# Tuning a nanobody against a Micromonospora DUF3168 protein

The target, a DUF3168 domain-containing protein from Micromonospora, or possibly one domain of it: MFTLVSPAVLDDWKRLAARVRDTLAEAGLPVATENEPDYFAGVTVDVDPGDDEAGGVFVLWRPHRRLGNAVAESVTEQRIDDPVLRHFGAIAEAMRQAAWSILDSAGFTVADPNTDYRPLQLQVLAGPPE

The starting binder, a nanobody: QVQLQESGGGLVQPGGSLRLSCAASGSTFSTNIVGWYRQVPGKERELVATIYLANITNFADSARGRFTISRGNAKNTVYLQMNNLKPEDTAVYYCWSLDLRGKTSDTWGQGTQVTVSS

Modelled complex:
């Protein structure tokens, strides 16, 4: 993953990402701004500029650090039956489904990523006509 | 059913480096939590590192600062990069995957030996 798409394609993807952020924020979700480089609890829209199957516009969700720390503790202590793990899994799936439904209703073309690299994420292929 | 295969173990001198690989077959790593545990004979397995979502990582104190964990794109692979190895890092290293969909269930690899010796 070292070859990049053309500047024109990358600009298109950045514009698409901005529209996705606006739509999800309008729906009331916490959404990271484009210049949020650190951990953000909520929705992040990522643009991967690669010209391979990993490239595109993606939506991902991260938990509040308190939940993330609880998950890490349970795993460290091998408590795989800890309810917090099922709770985290359920929340992650619910947030993925919510983002999908919101974007679909707004006319975006949404798909599962064509890669195992992006667990529980969405790919946005296109937006509605403006 | 996920099957996990480790590779990259071996003999290395103190201060050296190794990169372990874990490859999944039969299913994907796109689900949930993946990590590495290690076991010294006669002792319990202990966590080394985990990764979940795209890049949320967790490390045992003994590994923090010396080891890194990462995903391989499109190859169903997770790597453990181990730097500045010490004799106490000698152990069998196991890849481990925890599926959080529905009832939680885990899968273990067969293990790869890491020996750090002068």
């Amino acid at each position: 993953m070292f070859t990049l798409v053309s500047p024109a394609v990358l600009d298109d993807w950045k514009r698409l990402a901005a529209r996705v952020r606006d739509t999800l924020a309008e729906a009331g979700l916490p959404v990271a701004t484009e210049n949020e480089p650190d951990y953000f609890a909520g929705v992040t829209v990522d643009v991967d500029p690669g010209d391979d199957e990993a490239g595109g516009v993606f939506v991902l969700w991260r938990p509040h650090r308190r939940l993330g720390n609880a998950v890490a503790e349970s795993v460290t202590e091998q408590r795989i039956d800890d309810p917090v793990l099922r709770h985290f899994g359920a929340i992650a799936e619910a947030m993925r489904q919510a983002a999908w439904s919101i974007l679909d209703s707004a006319g975006f073309t949404v798909a599962d990523p064509n890669t195992d690299y992006r667990p529980l994420q969405l790919q946005v292929l296109a937006g509605p006509p403006e | 059913q996920v099957q996990l295969q480790e590779s990259g173990g071996g003999l290395v001198q103190p201060g050296g480096s190794l990169r372990l690989s874990c490859a999944a077959s039969g299913s994907t790593f796109s689900t949930n939590i993946v990590g590495w545990y290690r076991q010294v004979p006669g002792k319990e397995r202990e966590l080394v590192a985990t990764i979940y979502l795209a890049n949320i990582t967790n490390f045992a104190d003994s590994a923090r600062g010396r080891f890194t964990i990462s995903r391989g794109n499109a190859k169903n692979t997770v790597y453990l990069q181990m730097n500045n190895l010490k004799p106490e890092d000698t152990a069998v290293y196991y890849c481990w995957s925890l599926d959080l969909r529905g009832k939680t269930s885990d899968t273990w690899g067969q293990g790869t030996q890491v020996t750090v010796s002068s």

The site combines a largely hydrophobic helical surface, including target Val75, Leu85 and Phe88, with target Arg62 on a strand and a loop around target Tyr117. Numbering is sequential along each chain and follows no antibody scheme.

Every structure and binding outcome here is computed, not measured. Each variant mutates the template, the best binder so far. Residues belong to the binder unless labelled as the target's.

## 1. Thr50 to Asn, Leu53 to Phe, Gly102 to Glu

In CDR2, Thr50 grazes target Val75 and Leu53 rests on target Phe88; in CDR3, Gly102 brushes target Arg86. Following these mutations, the binder is predicted to bind more weakly. Phe53 reaches target Pro63 and Phe88, but Tyr52 loses the latter, and Glu102 finds no lasting partner. The two binder rings may compete for space.

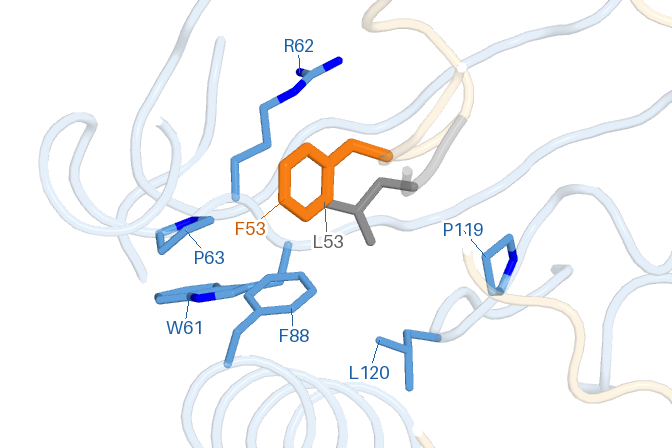
Leu53 to Phe near target Pro63 and Phe88, with the old side chain gray, the new one orange and target residues blue. Dashes in these pictures mark polar contacts in a single prediction; the description keeps to bonds found in a majority of the models.

## 2. Ser30 to Asn, Leu100 to Trp, Gly102 to Ala

Ser30 in CDR1 skims the target's Asp116 loop, Leu100 lies against target Leu85 and Phe88, and Gly102 borders target Arg86. These changes make predicted binding far worse. No reliable pose emerges, so contacts cannot explain the loss.

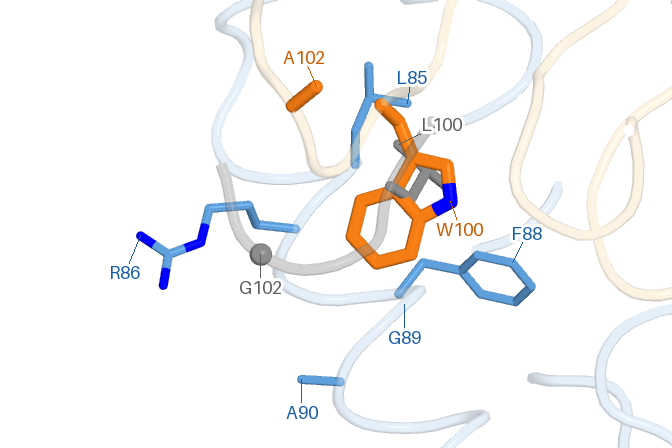
Leu100 to Trp and Gly102 to Ala, with target Leu85, Arg86 and Phe88.

## 3. Asn58 to Val, Gly102 to Ser, Thr104 to Ser

Asn58 hydrogen-bonds to target Thr76, Thr104 bonds to the backbone of target Ile80, and Gly102 grazes target Arg86. Introduce these mutations and modelled binding declines sharply. Both bonds disappear, probably outweighing a new one from the Ser102 backbone to target Arg86.

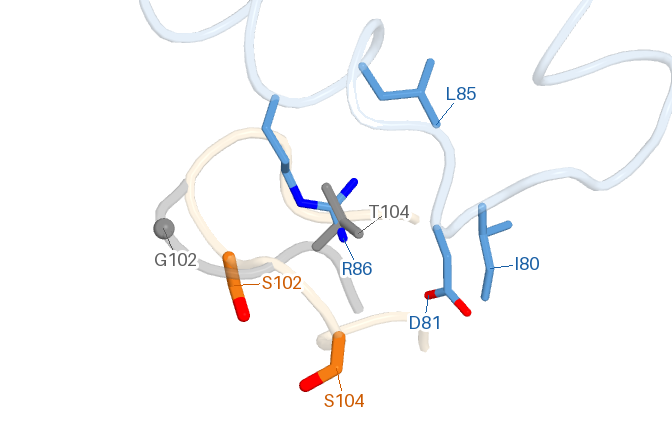
Thr104 to Ser and Gly102 to Ser, with target Ile80 and Arg86.

## 4. Tyr52 to Ile, Asn58 to Leu, Thr104 to Trp

Tyr52 touches target Phe88 and bonds to the backbone of target Gly68; Asn58 and Thr104 bond to target Thr76 and Ile80. This form is predicted to grip less tightly. All three replacements make packing contacts, but apparently these do not repay the lost hydrogen bonds.

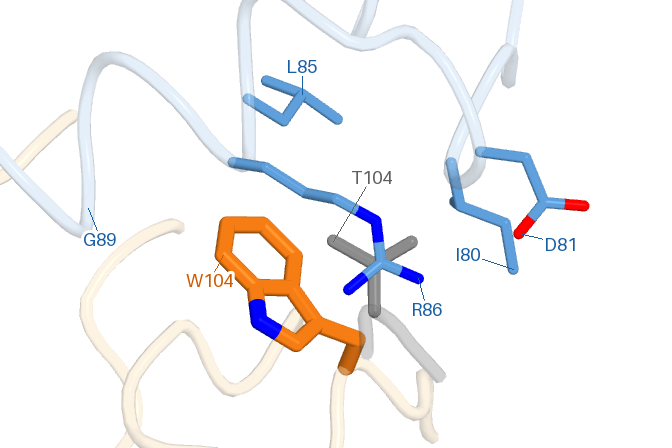
Thr104 to Trp beside target Ile80, Leu85 and Arg86.

## 5. Ile33 to Trp

Ile33 in CDR1 lightly touches target Val71 and Val75. Computed affinity goes down. Trp33 presses against both and target Ala72, while Thr104 loses its bond to target Ile80, suggesting that the bulky ring disturbs the fit elsewhere.

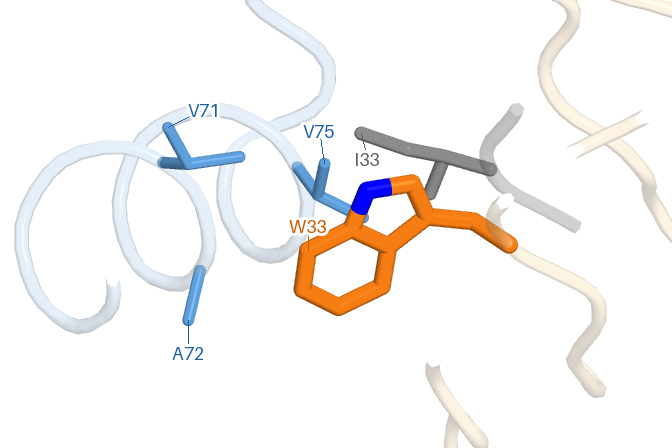
Ile33 to Trp beside target Val71, Ala72 and Val75.

## 6. Tyr52 to Ile, Ala54 to Gly, Leu100 to Thr

Tyr52 and Leu100 share target Phe88, and Ala54 just reaches target Gln121. Following these mutations, the binder is predicted to bind more strongly, and it becomes the template. Ile52 keeps target Phe88 and Thr100 keeps target Leu85. Leu53 gains target Trp61 and Leu120, and Asn32 also meets the latter. Smaller side chains may let the loops settle closer, though no mutation can be credited alone.

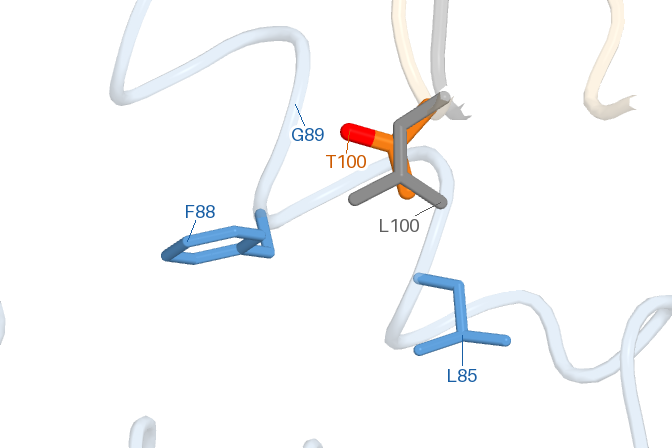
Leu100 to Thr beside target Leu85, Phe88 and Gly89.

## 7. Leu53 to Phe

Leu53 now nestles among target Trp61, Phe88 and Leu120. This mutation makes predicted binding much worse. Phe53 retains the last two but loses target Trp61, so this hydrophobic niche seems to suit a branched chain better than a flat ring.

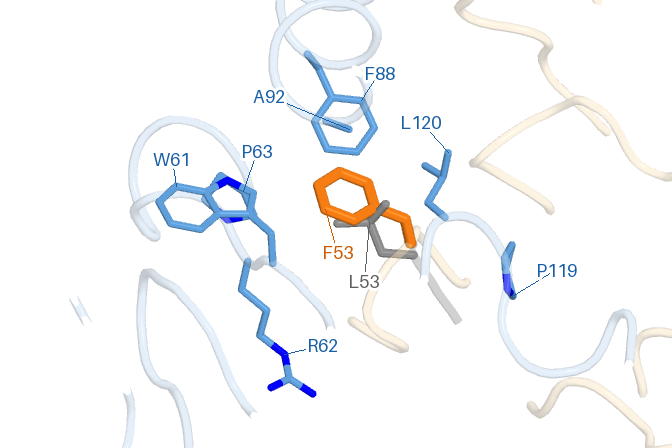
Leu53 to Phe among target Trp61, Phe88 and Leu120.

## 8. Lys103 to Ser

Lys103 in CDR3 makes glancing contact with target Arg86. Introduce serine and modelled binding improves, so the mutation is carried forward. Ser103 has no persistent target contact; the benefit may come from removing a positive charge near another.

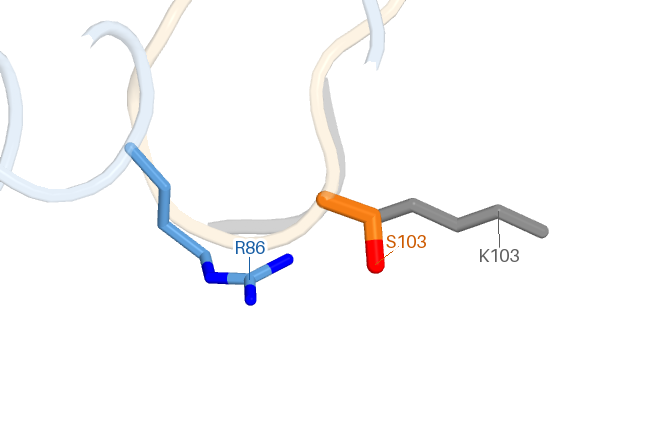
Lys103 to Ser near target Arg86.

## 9. Gly54 to Tyr, Leu98 to Pro, Thr100 to Ile

Gly54 skims target Tyr117 and Pro119, while Leu98 and Thr100 lean on target Ile80 and Leu85 respectively. This form is expected to grip far less tightly. It cannot be placed with confidence, so distortion by proline or crowding by tyrosine remains a guess.

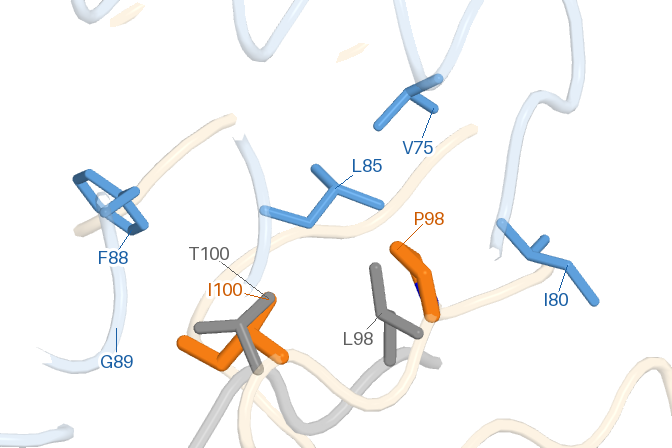
Thr100 to Ile and Leu98 to Pro, with target Ile80 and Leu85.

## 10. Asn32 to Thr, Asn55 to Asp, Arg101 to Gln

Asn32 and Arg101 touch target Leu120, and Asn55 hydrogen-bonds to target Arg62. Computed affinity goes up, and all three mutations join the template. Thr32 keeps its contact, Gln101 disengages, and Asp55 forms a salt bridge with target Arg62. That charge pairing plausibly helps, but its effect is not isolated.

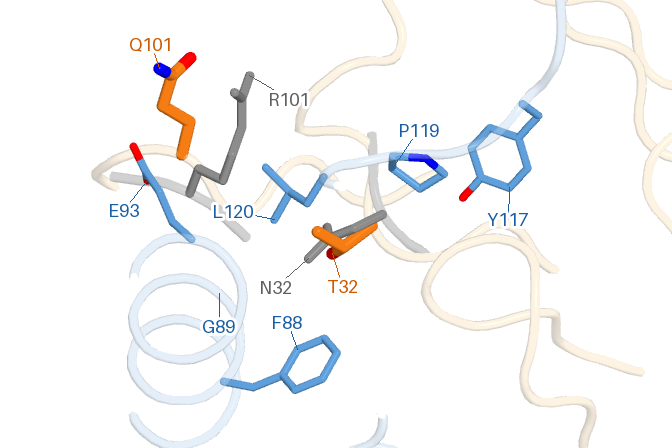
Asn32 to Thr and Arg101 to Gln, with target Tyr117 and Leu120.

## 11. Ile56 to Pro, Thr100 to Val, Gly102 to Ser

Ile56 in CDR2 covers target Tyr39, Arg62 and Pro63. Thr100 now only brushes target Leu85 and Gly89, and Gly102 grazes target Arg86. Following these changes, predicted binding is much weaker. Val100 meets target Leu85, but Pro56 and Ser102 hold nothing steadily, and Leu53 loses target Trp61. Lost CDR2 packing probably contributes.

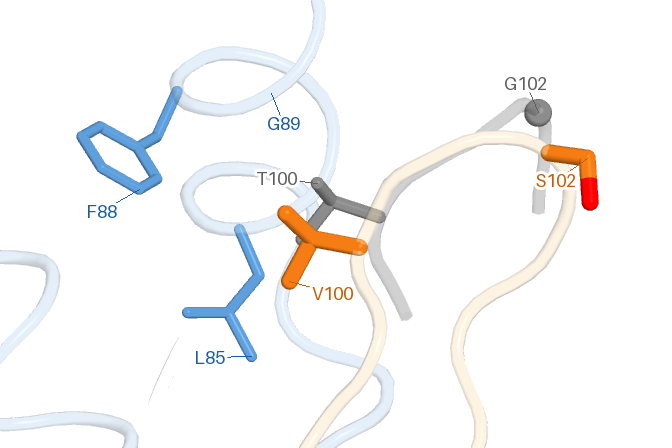
Thr100 to Val and Gly102 to Ser, with target Leu85 and Gly89.

## 12. Ile52 to Leu, Gly54 to Ala, Thr100 to Val

Ile52 rests on target Phe88, Gly54 borders the target's Tyr117 loop, and Thr100 skims target Leu85. These mutations make modelled binding worse. Leu52 and Val100 add helical contacts, but Thr31 loses its backbone bond to target Tyr117, and Leu53 leaves target Trp61. Even conservative changes can apparently unsettle their neighbours.

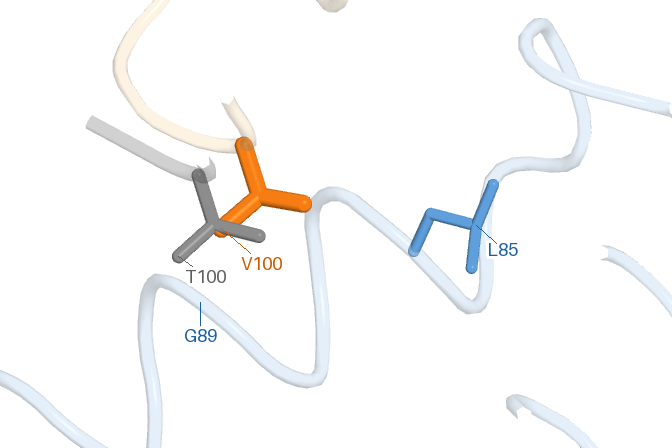
Thr100 to Val beside target Leu85 and Gly89.

## 13. Thr31 to Trp

Thr31 in CDR1 lies against target Tyr117 and bonds to it through its own backbone. Introduce tryptophan and predicted binding falls steeply. Trp31 merely grazes target Pro119, and Leu53 loses a backbone bond to target Gln121. The ring is probably too large to sit against this loop.

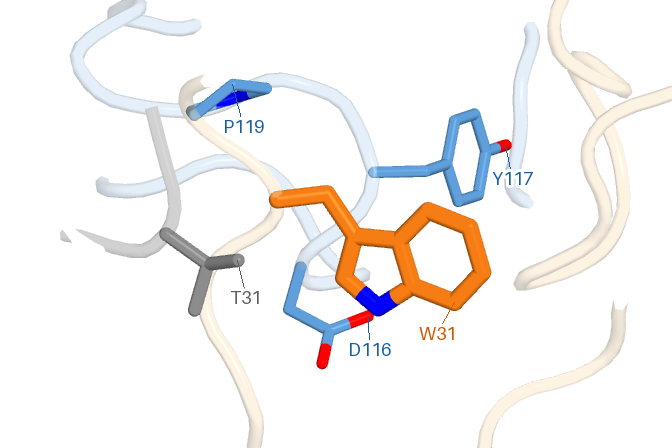
Thr31 to Trp beside target Asp116, Tyr117 and Pro119.

## 14. Thr100 to Gly, Thr104 to Ser, Asp106 to Glu

Thr100 brushes target Leu85, Thr104 contacts target Ile80, Leu85 and Arg86, and Asp106 touches target Ile80. This form is predicted to hold much less tightly. Ser104 and Glu106 keep target Ile80, but the binder shifts and framework Tyr37 loses its bond to target Val75. Trimming both threonines may remove support for the pose.

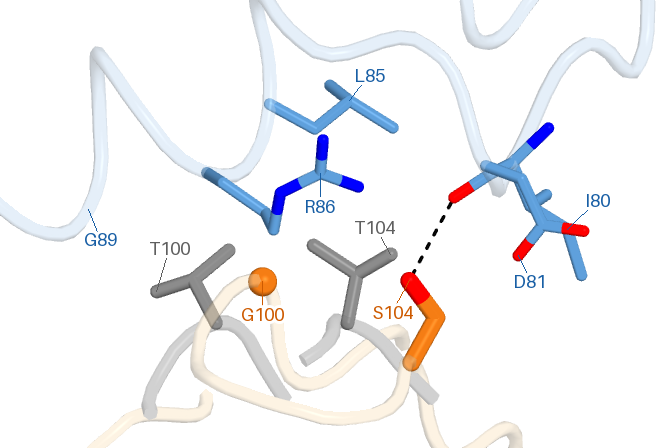
Thr104 to Ser and Thr100 to Gly, with target Ile80, Leu85 and Arg86.

## 15. Thr32 to Asn, Ile33 to Leu, Thr100 to Leu

Thr32 sits on target Leu120 and Ile33 on target Val75, while Thr100 skims target Leu85. Computed affinity drops sharply. Leu100 gains helical packing, but both mutated CDR1 residues loosen and Thr31 loses its bond to target Tyr117, apparently a poor trade.

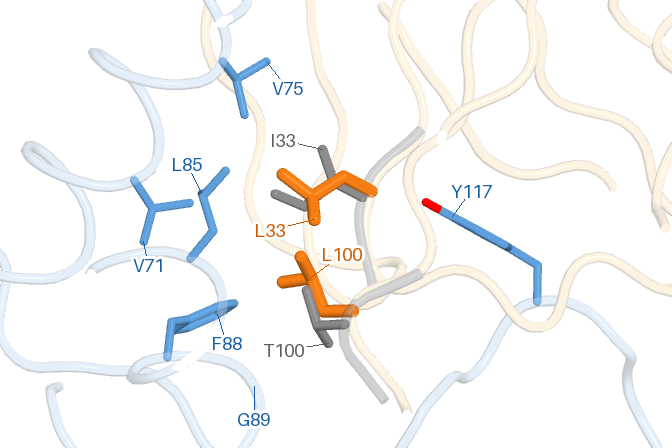
Ile33 to Leu and Thr100 to Leu, with target Val75, Leu85 and Phe88.

## 16. Ile56 to Tyr

Ile56 fits against target Tyr39, Arg62 and Pro63. Following this mutation, the binder is expected to bind far more weakly. Tyr56 hydrogen-bonds to target Asn69 but leaves target Arg62 and Pro63, and framework Arg71 loses its salt bridge with target Asp116. The longer side chain seems unable to use isoleucine's niche.

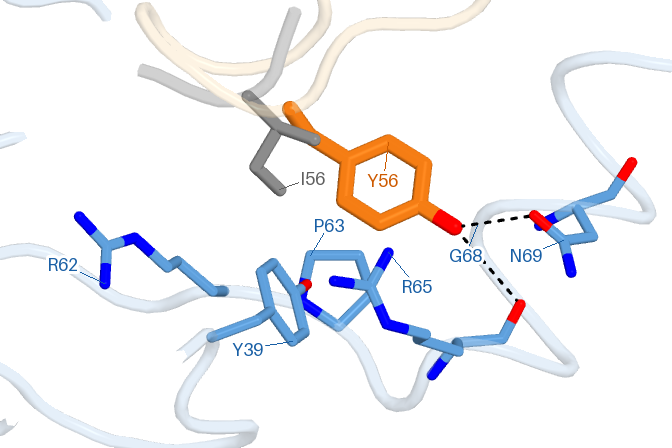
Ile56 to Tyr among target Tyr39, Arg62, Pro63 and Asn69.

## 17. Ile33 to Leu, Gly54 to Met, Thr100 to Val

Ile33 contacts target Val75, while Gly54 and Thr100 graze target Tyr117 and Leu85 respectively. These mutations make predicted binding far worse. Each replacement finds packing, Met54 against target Tyr117 and Pro119, yet the binder's backbone bonds to target Tyr117 and Gln121 vanish. Bulk at position 54 may prop the loops apart.

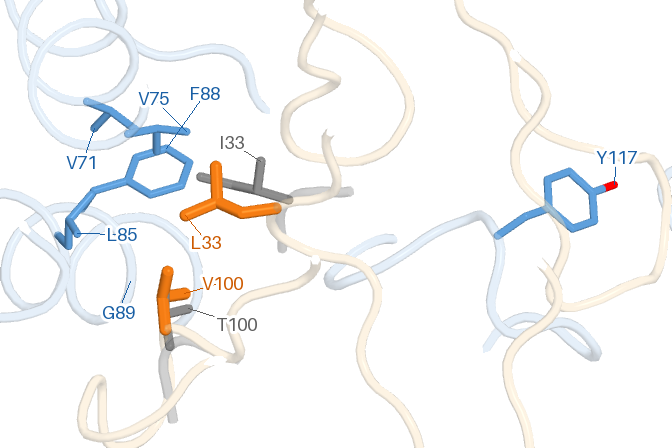
Ile33 to Leu and Thr100 to Val, with target Val71, Val75 and Gly89.

## What this target wants

The best design is variant 10: QVQLQESGGGLVQPGGSLRLSCAASGSTFSTTIVGWYRQVPGKERELVATIILGDITNFADSARGRFTISRGNAKNTVYLQMNNLKPEDTAVYYCWSLDTQGSTSDTWGQGTQVTVSS

It carries Thr32, Ile52, Gly54, Asp55, Thr100, Gln101 and Ser103, and is predicted to bind far better than the starting nanobody, with a confidently modelled interface.

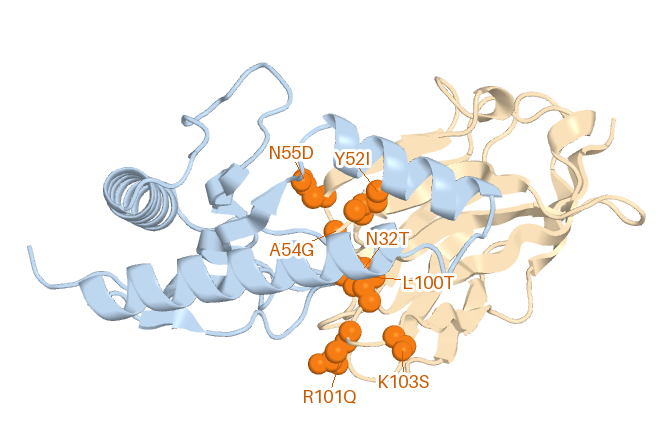
The final complex, with the target pale blue, the binder pale orange and side chains that differ from the start as orange spheres.

The predictions favor branched hydrophobic side chains in CDR2: Ile52 on target Phe88, Leu53 among target Trp61, Phe88 and Leu120, and Ile56 against target Tyr39, Arg62 and Pro63. They also favor a close fit to the target's Tyr117 loop, with compact Thr31, Thr32 and Gly54, and backbone hydrogen bonds from Phe29, Thr31 and Leu53.

Tyr37, Trp96, Leu98 and Thr104 supply packing and hydrogen bonds along the target from Val75 to Arg86. The favored charges are complementary: Asp55 faces target Arg62, Arg71 pairs with target Asp116, and neutral Ser103 replaces a lysine near target Arg86. Threonine appears preferable at position 100, although that position never changes alone.

The predictions disfavor large aromatics at positions 31, 33, 53 and 56 and, less certainly, proline at 56 or 98 and added bulk at 54. Extra local packing is generally a poor bargain when it costs established hydrogen bonds elsewhere.